Designing a minibinder for a Bacteroidota thioesterase family protein

The starting design is a 94-residue minibinder that sets a β-sheet and its second helix against a thioesterase family protein from Bacteroidota. All structures and binding outcomes here are computed, with no affinity measurements behind them.

Target: MLYKDFKYVTPIQLRFNDIDRLDHVNNACYLTFFELGRVNYFNKILNRNINWNERGFVTARTEIDHITSLYLLDEVYCFTKVAGIGTKSITIHDCVVKKVNDQYIECANGVGILVAMDYLKKESIEMPAKWRELFDSFEK

Starting design: HHDDDDDDDGIKVDINVELIEDDDGDIKVKIIYNIKRGGNKKIREETIRFENYSRSEQLSFIRMLRRVFDRYTDDPELRKQLAEVVKELRKHLR

In silico complex, binder last:
């Protein structure tokens, strides 16, 4: 998955506690990086068109490929895009990279299936037309 | 002894560790990273609440702190400072 097709990026601050006993960033942390990128993406794109107290997304599936390890002082970014929109779900692609000498090196690639939810009713909902419009417009 | 101008891909890091004991007797560990990458300098800080850890986590933290120093700095004076910090941290193990 090539980060060059992505328009949205979130800087990732690695923390001392993210490092496992082998000095690598713990594999579980990559899921957290993906989720931070996704939340930031949604806040940017949906902005005032979403009330997180009432509606949002629930992750139904995440796939991850681990490619290159991260170390504590690496300069890290998470790229996020909506790659597809279904009736009640979206497909998100994630790419965590580190920057070395002005070049990005892919460290992990993710694919997520997220379901639009009404949190108050605890039900999946059809993707609001306004949200679909906003995702499509940004990713055009 | 490293050639100081063009070794590796341009990262040099000095790491300083400071113990902070607050008024409540809580021990915090402040880690300061002075990062030089190419011509750019960046300072990064973390503060870790050592007393929030179990004994096992405290021991793991001390081992990890040494490994981070091993990875990023060769400065003997900083390693001496690390040894003094580790000695003090071990007095506060649960």
């Amino acid at each position: 998955m090539l980060y060059k097709d992505f328009k949205y990026v979130t800087p990732i601050q690695l923390r001392f506690n993210d490092i496992d006993r082998l000095d690598h960033v713990n594999n579980a942390c990559y899921l957290t990086f993906f989720e931070l990128g996704r939340v930031n993406y949604f806040n940017k794109i949906l902005n005032r068109n979403i009330n997180w107290n009432e509606r949002g997304f629930v992750t139904a599936r995440t796939e991850i490929d681990h490619i290159t390890s991260l170390y504590l002082l690496d300069e890290v970014y998470c790229f996020t895009k909506v790659a597809g929109i279904g009736t009640k779900s979206i497909t998100i692609h994630d790419c965590v990279v580190k920057k070395v000498n002005d070049q990005y090196i892919e460290c992990a690639n993710g694919v997520g299936i997220l379901v639009a939810m009404d949190y108050l009713k605890k039900e999946s909902i059809e993707m609001p037309a306004k949200w679909r419009e906003l995702f499509d417009s940004f990713e055009k | 002894h490293h050639d100081d101008d063009d070794d590796d891909d341009g990262i040099k890091v000095d790491i300083n560790v400071e113990l902070i004991e607050d008024d409540d007797g809580d021990i915090k560990v402040k880690i300061i990273y002075n990062i030089k990458r190419g011509g750019n300098k960046k300072i990064r800080e973390e503060t870790i609440r050592f007393e929030n850890y179990s004994r096992s986590e405290q021991l793991s933290f001390i081992r990890m702190l040494r490994r981070v120093f091993d990875r990023y700095t060769d400065d003997p004076e900083l390693r001496k400072q690390l040894a003094e910090v580790v000695k003090e941290l071990r007095k506060h193990l649960r």

The binder's Ile31, Ile48, Phe61, Met64, Leu65 and Val68 surround target Phe16, while its Val13, Tyr33, Ile35 and Tyr72 meet target Leu73. Binder Arg37, Arg44, Glu46, Arg67 and Tyr72 hydrogen-bond to the target's backbone. Each variant is compared with the parent, the best design so far, and all mutations are in the binder.

What does R71I/Y72W do to the starting design?

Prediction: The effect is strongly negative, and no reliable complex is modelled. In the parent, binder Arg71 forms a salt bridge with target Asp23 and rests against target Tyr71, while binder Tyr72 hydrogen-bonds to the backbone of target Leu73. Isoleucine has no charge and tryptophan no hydroxyl, so either could be responsible.

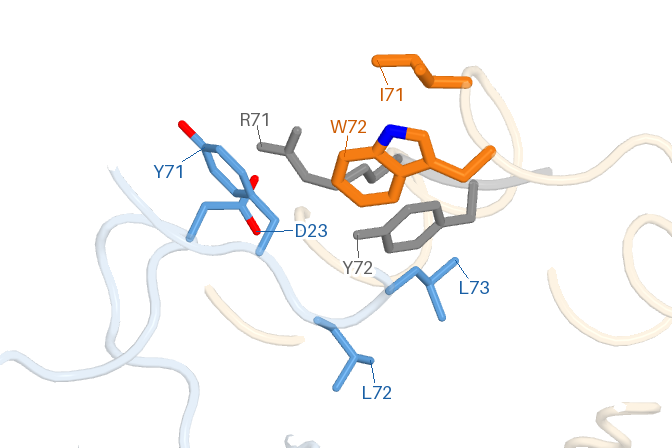
R71I/Y72W near target Asp23, Tyr71, Leu72 and Leu73, with old side chains gray, new ones orange and target residues blue. The close-ups each come from a single predicted structure, whose polar contacts are dashed; the discussion ignores those that don't recur across predictions.

How does I48L/M64I fare?

Prediction: The modelled interaction gets stronger, and this variant becomes the parent. Leu48, on the third strand, keeps the contact with target Phe16. Ile64, on the second helix, retains methionine's contacts with target Phe16, Ile19 and Asp20 and adds Arg21. The stiffer, branched side chain may fit better, though its share cannot be separated from that of Leu48.

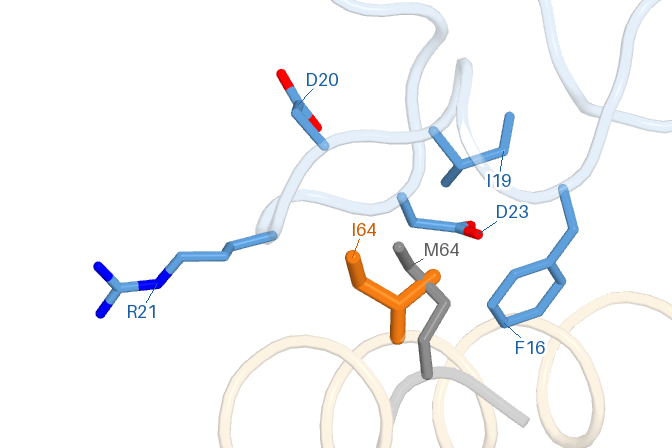
M64I beside target Phe16, Ile19, Asp20 and Arg21.

What follows from V13W/E46Y/Y72M?

Prediction: The combination is expected to be very damaging, leaving the binder's placement uncertain. Bulky rings replace Val13, which lies against target Leu73, and Glu46, which bonds to the backbone of target Phe16. Methionine cannot reproduce the backbone bonds of Tyr72. Crowding and lost hydrogen bonds are both plausible causes.

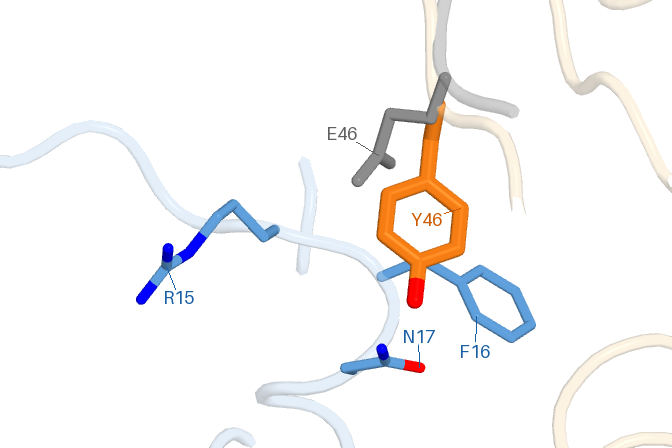
E46Y laid onto the parent's pose, near target Arg15, Phe16 and Asn17.

What happens with Y33V?

Prediction: This single mutation is predicted to be severely harmful, with no dependable binding mode. Tyr33 extends from the second strand to cover target Leu72 and Leu73. Valine is also hydrophobic, but probably too short to fill that space.

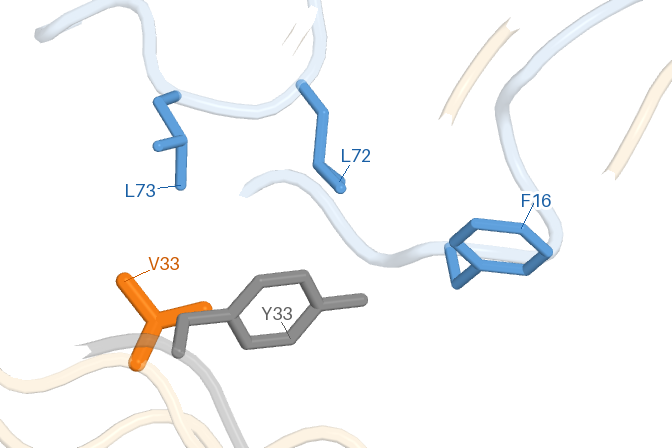
Y33V near target Phe16, Leu72 and Leu73.

And I35T, on the same strand?

Prediction: The effect is positive, so Thr35 is carried forward. Isoleucine sits against target Leu73, whereas the smaller, polar threonine only grazes it. Elsewhere, binder Lys42 gains a hydrogen bond to target Gln13. That may contribute, but the local contacts do not explain the gain.

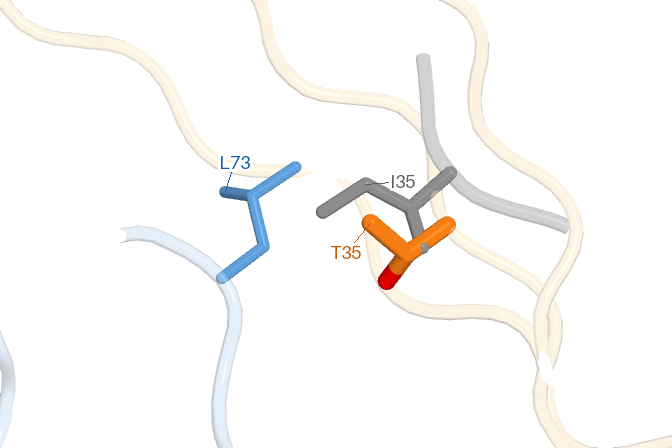
I35T beside target Leu73.

What is the effect of K42L/L65F?

Prediction: The modelled interaction gets much weaker, and the complex cannot be placed with confidence. Leucine cannot make the bond from Lys42 to target Gln13. Phenylalanine in place of Leu65 may also crowd the pocket around target Phe16.

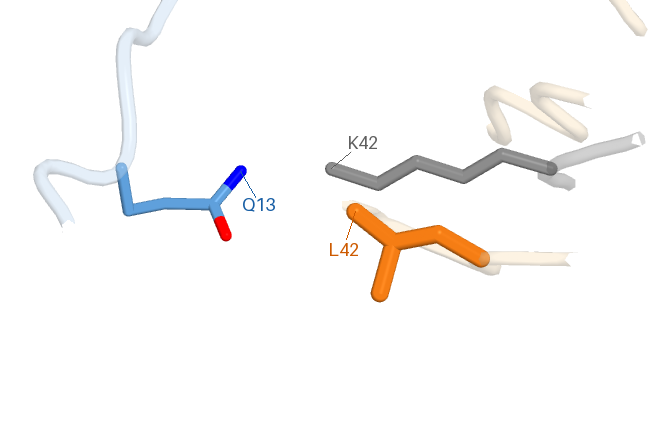
K42L beside target Gln13.

How does K42E/L65R compare with the parent?

Prediction: It is expected to be highly damaging. Glu42 loses the bond to target Gln13. Arg65 still contacts target Phe16 and even bonds to its backbone, but binder Ile64 loses touch with Phe16 and Asp20. A new hydrogen bond may not repay the cost of putting a charge in a hydrophobic pocket, although Glu42 could also be to blame.

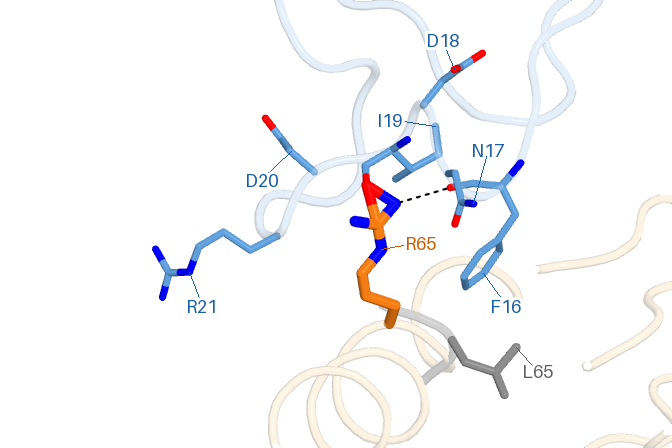
L65R beside the target stretch from Phe16 to Arg21.

What comes of R37L/K42S/L48I?

Prediction: The effect is strongly negative, with no trustworthy pose. Leucine cannot replace the bond from Arg37 to the backbone of target Leu73, and serine may not reach target Gln13. Ile48 simply restores the starting residue, so the lost polar contacts are the likelier explanation.

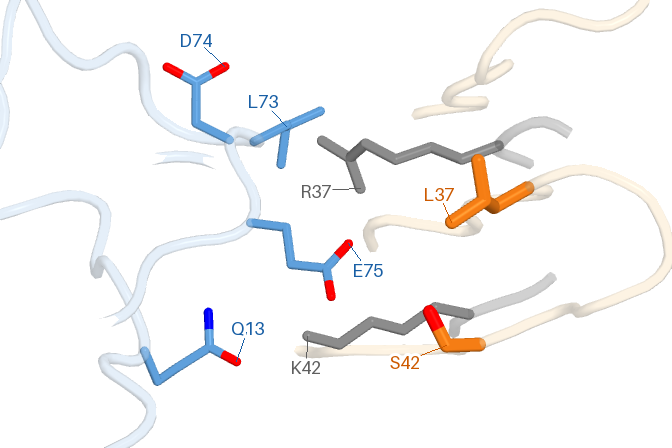
R37L/K42S laid onto the parent's pose, near target Gln13, Leu73, Asp74 and Glu75.

What does I31L/R67K do?

Prediction: The pair is predicted to be advantageous and joins the parent. Leu31 meets target Phe16 as isoleucine does, and Lys67, like the parent's arginine, keeps a positive charge beside target Asp23. The contacts are unchanged and do not reveal why the design improves.

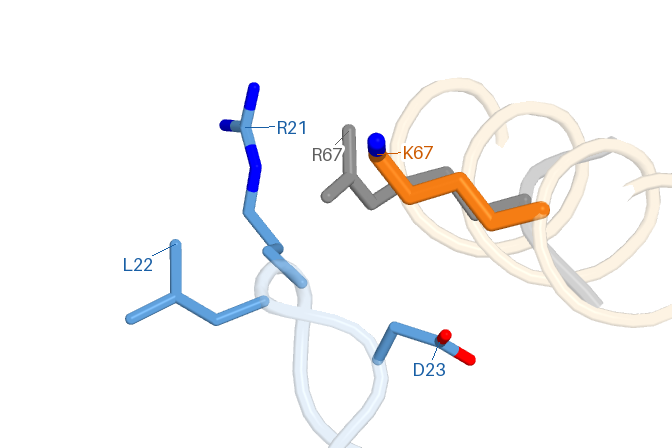
R67K near target Arg21, Leu22 and Asp23.

Where does I64V/Y72R lead?

Prediction: The modelled interaction weakens sharply, and no convincing complex emerges. Valine shortens a side chain that spans target Phe16, Ile19, Asp20 and Arg21. Arginine replaces the ring of Tyr72 with a charge beside hydrophobic target Leu73. Either could loosen the helix's fit.

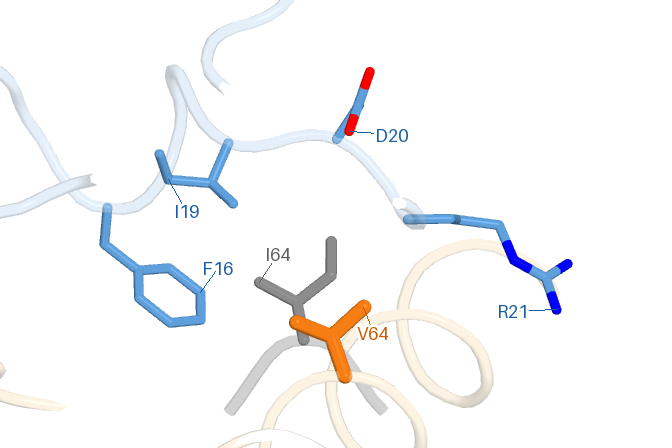
I64V laid onto the parent's pose, near target Phe16, Ile19, Asp20 and Arg21.

How does E46L/R63Q/Y72A turn out?

Prediction: It is expected to be very harmful, leaving the docking unresolved. Arg63 only brushes target Arg21, so its loss probably matters least. Leu46 and Ala72 give up side chains that bond to the backbone of target Phe16 and Leu73, respectively.

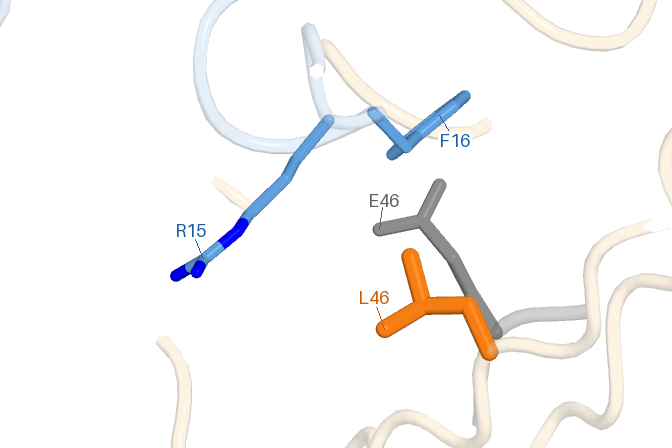
E46L laid onto the parent's pose, near target Arg15 and Phe16.

What about Y33H/L65S?

Prediction: A large negative effect is computed, with no reliable pose. Histidine offers target Leu72 and Leu73 a smaller, more polar ring than Tyr33, and serine withdraws the hydrophobic bulk of Leu65 from target Phe16. Both patches probably lose cover.

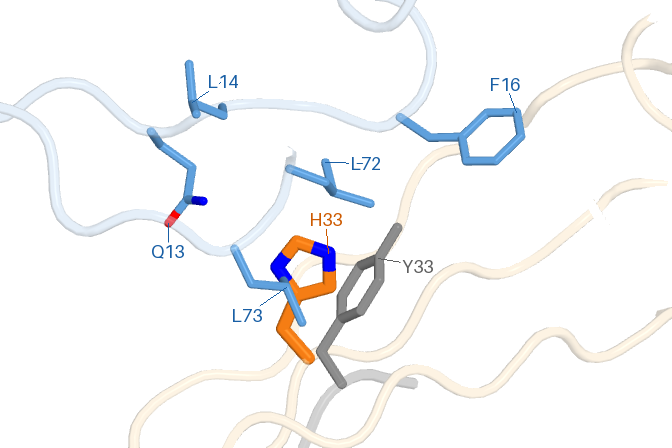
Y33H laid onto the parent's pose, near target Phe16, Leu72 and Leu73.

What is the result of D9P/R44L?

Prediction: The modelled interaction gets weaker. Loop position 9 only skims the target with either residue. On the third strand, Leu44 still touches target Gln13 but loses arginine's hydrogen bonds to it and to the Leu14 backbone. That loss may matter, as may proline's constraint on the loop.

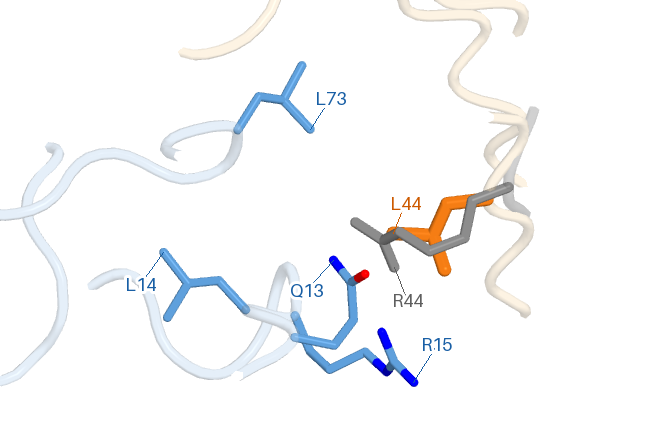
R44L near target Gln13, Leu14 and Arg15.

How does L65I/R71Y perform?

Prediction: It is predicted to be severely damaging, and the binder's position becomes uncertain. Tyrosine cannot keep the salt bridge from binder Arg71 to target Asp23. Isoleucine branches closer to the backbone than Leu65 and may fit less well beside target Phe16.

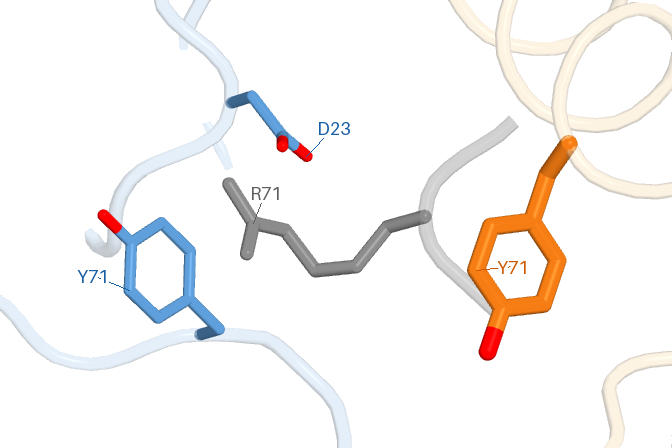
R71Y laid onto the parent's pose, near target Asp23 and Tyr71.

What does G10S/Y72M bring?

Prediction: The effect is strongly negative, without a credible binding mode. Gly10 lies in a loop that only brushes target Asn101, whereas Tyr72 both covers target Leu73 and bonds to its backbone. Every variant replacing this tyrosine has fared badly, which points to it, though it is never mutated alone.

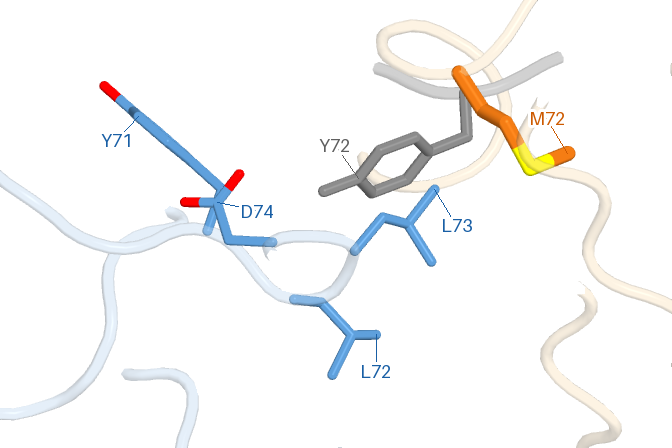
Y72M near target Tyr71, Leu72, Leu73 and Asp74.

What happens with I11L/R63H/L78E?

Prediction: The set is predicted to be helpful and becomes the parent. Where Arg63 only grazes target Arg21, His63 lies against it and bonds to its backbone. Histidine may also ease repulsion between the positive charges. Position 11 remains marginal to target Leu73, and position 78 stays clear of the target. His63 is the likeliest contributor, but is not tested separately.

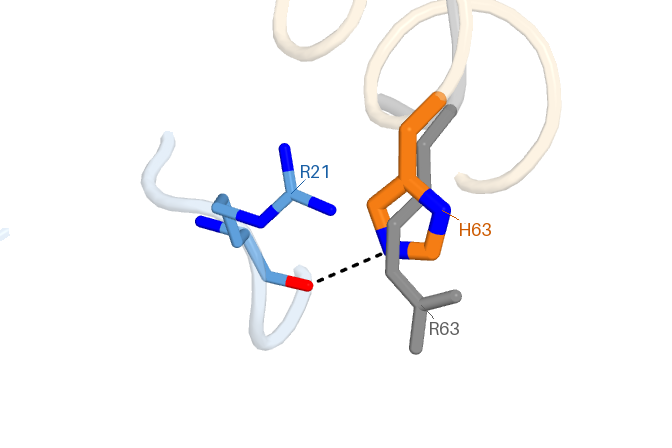
R63H beside target Arg21.

What is the effect of Y33F/R44L?

Prediction: The pair is predicted to be tolerated, with about the same result as the parent, which is kept. Phe33 still covers target Leu72 and Leu73, suggesting that the ring matters more than the hydroxyl. Leu44 loses the bonds to target Gln13 and Leu14 but meets Leu72, while binder Leu11 and Thr35 settle against Leu73. This added packing may compensate.

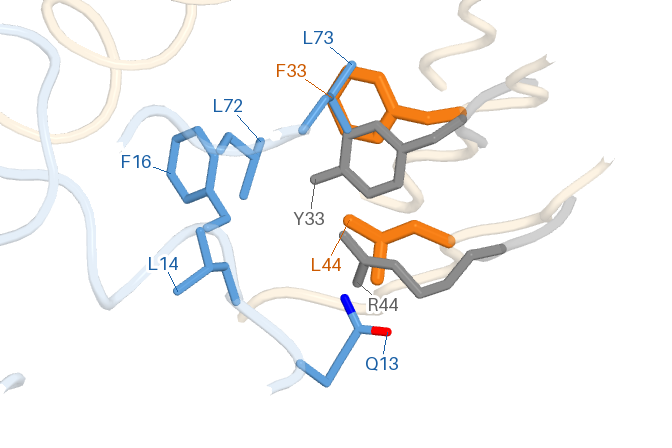
Y33F/R44L near target Gln13, Leu14, Leu72 and Leu73.

How does E46Q fare?

Prediction: The modelled interaction gets weaker. Gln46 keeps glutamate's contacts with target Arg15 and Phe16, including the backbone bond. What it lacks is the negative charge, which plausibly complements Arg15.

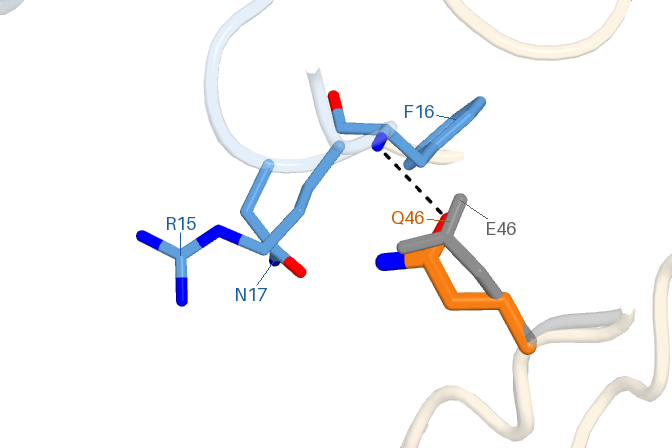
E46Q near target Arg15, Phe16 and Asn17.

The best design carries I11L/I31L/I35T/I48L/R63H/M64I/R67K/L78E. It is predicted to bind far better than the starting design, with a confidently modelled interface.

Final design: HHDDDDDDDGLKVDINVELIEDDDGDIKVKLIYNTKRGGNKKIREETLRFENYSRSEQLSFIHILRKVFDRYTDDPEERKQLAEVVKELRKHLR

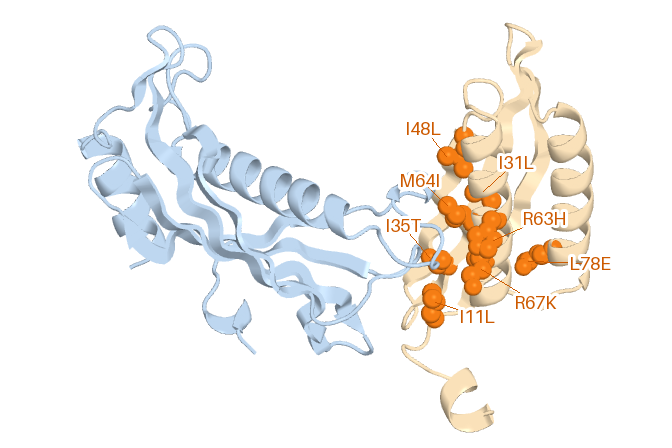
The final complex, with the target pale blue, the binder pale orange and side chains that differ from the start as orange spheres.

The predictions favor a close hydrophobic fit around target Phe16, supplied by binder Leu31, Leu48, Phe61, Ile64, Leu65 and Val68. Against target Leu72 and Leu73, they favor a large aromatic ring at binder position 33 and a tyrosine that reaches the backbone at 72.

Around these patches, the favored binder residues are polar: Glu46 beside target Arg15, Arg71 and Lys67 beside Asp23, His63 at Arg21, Arg37 at the Leu73 backbone and Lys42 at Gln13. Binder Arg44 appears more replaceable. The clearest things to avoid are a small side chain at 33 and loss of the charge at 46. Replacing Leu65, Arg71 or Tyr72 also looks risky, though that evidence comes only from combined mutations.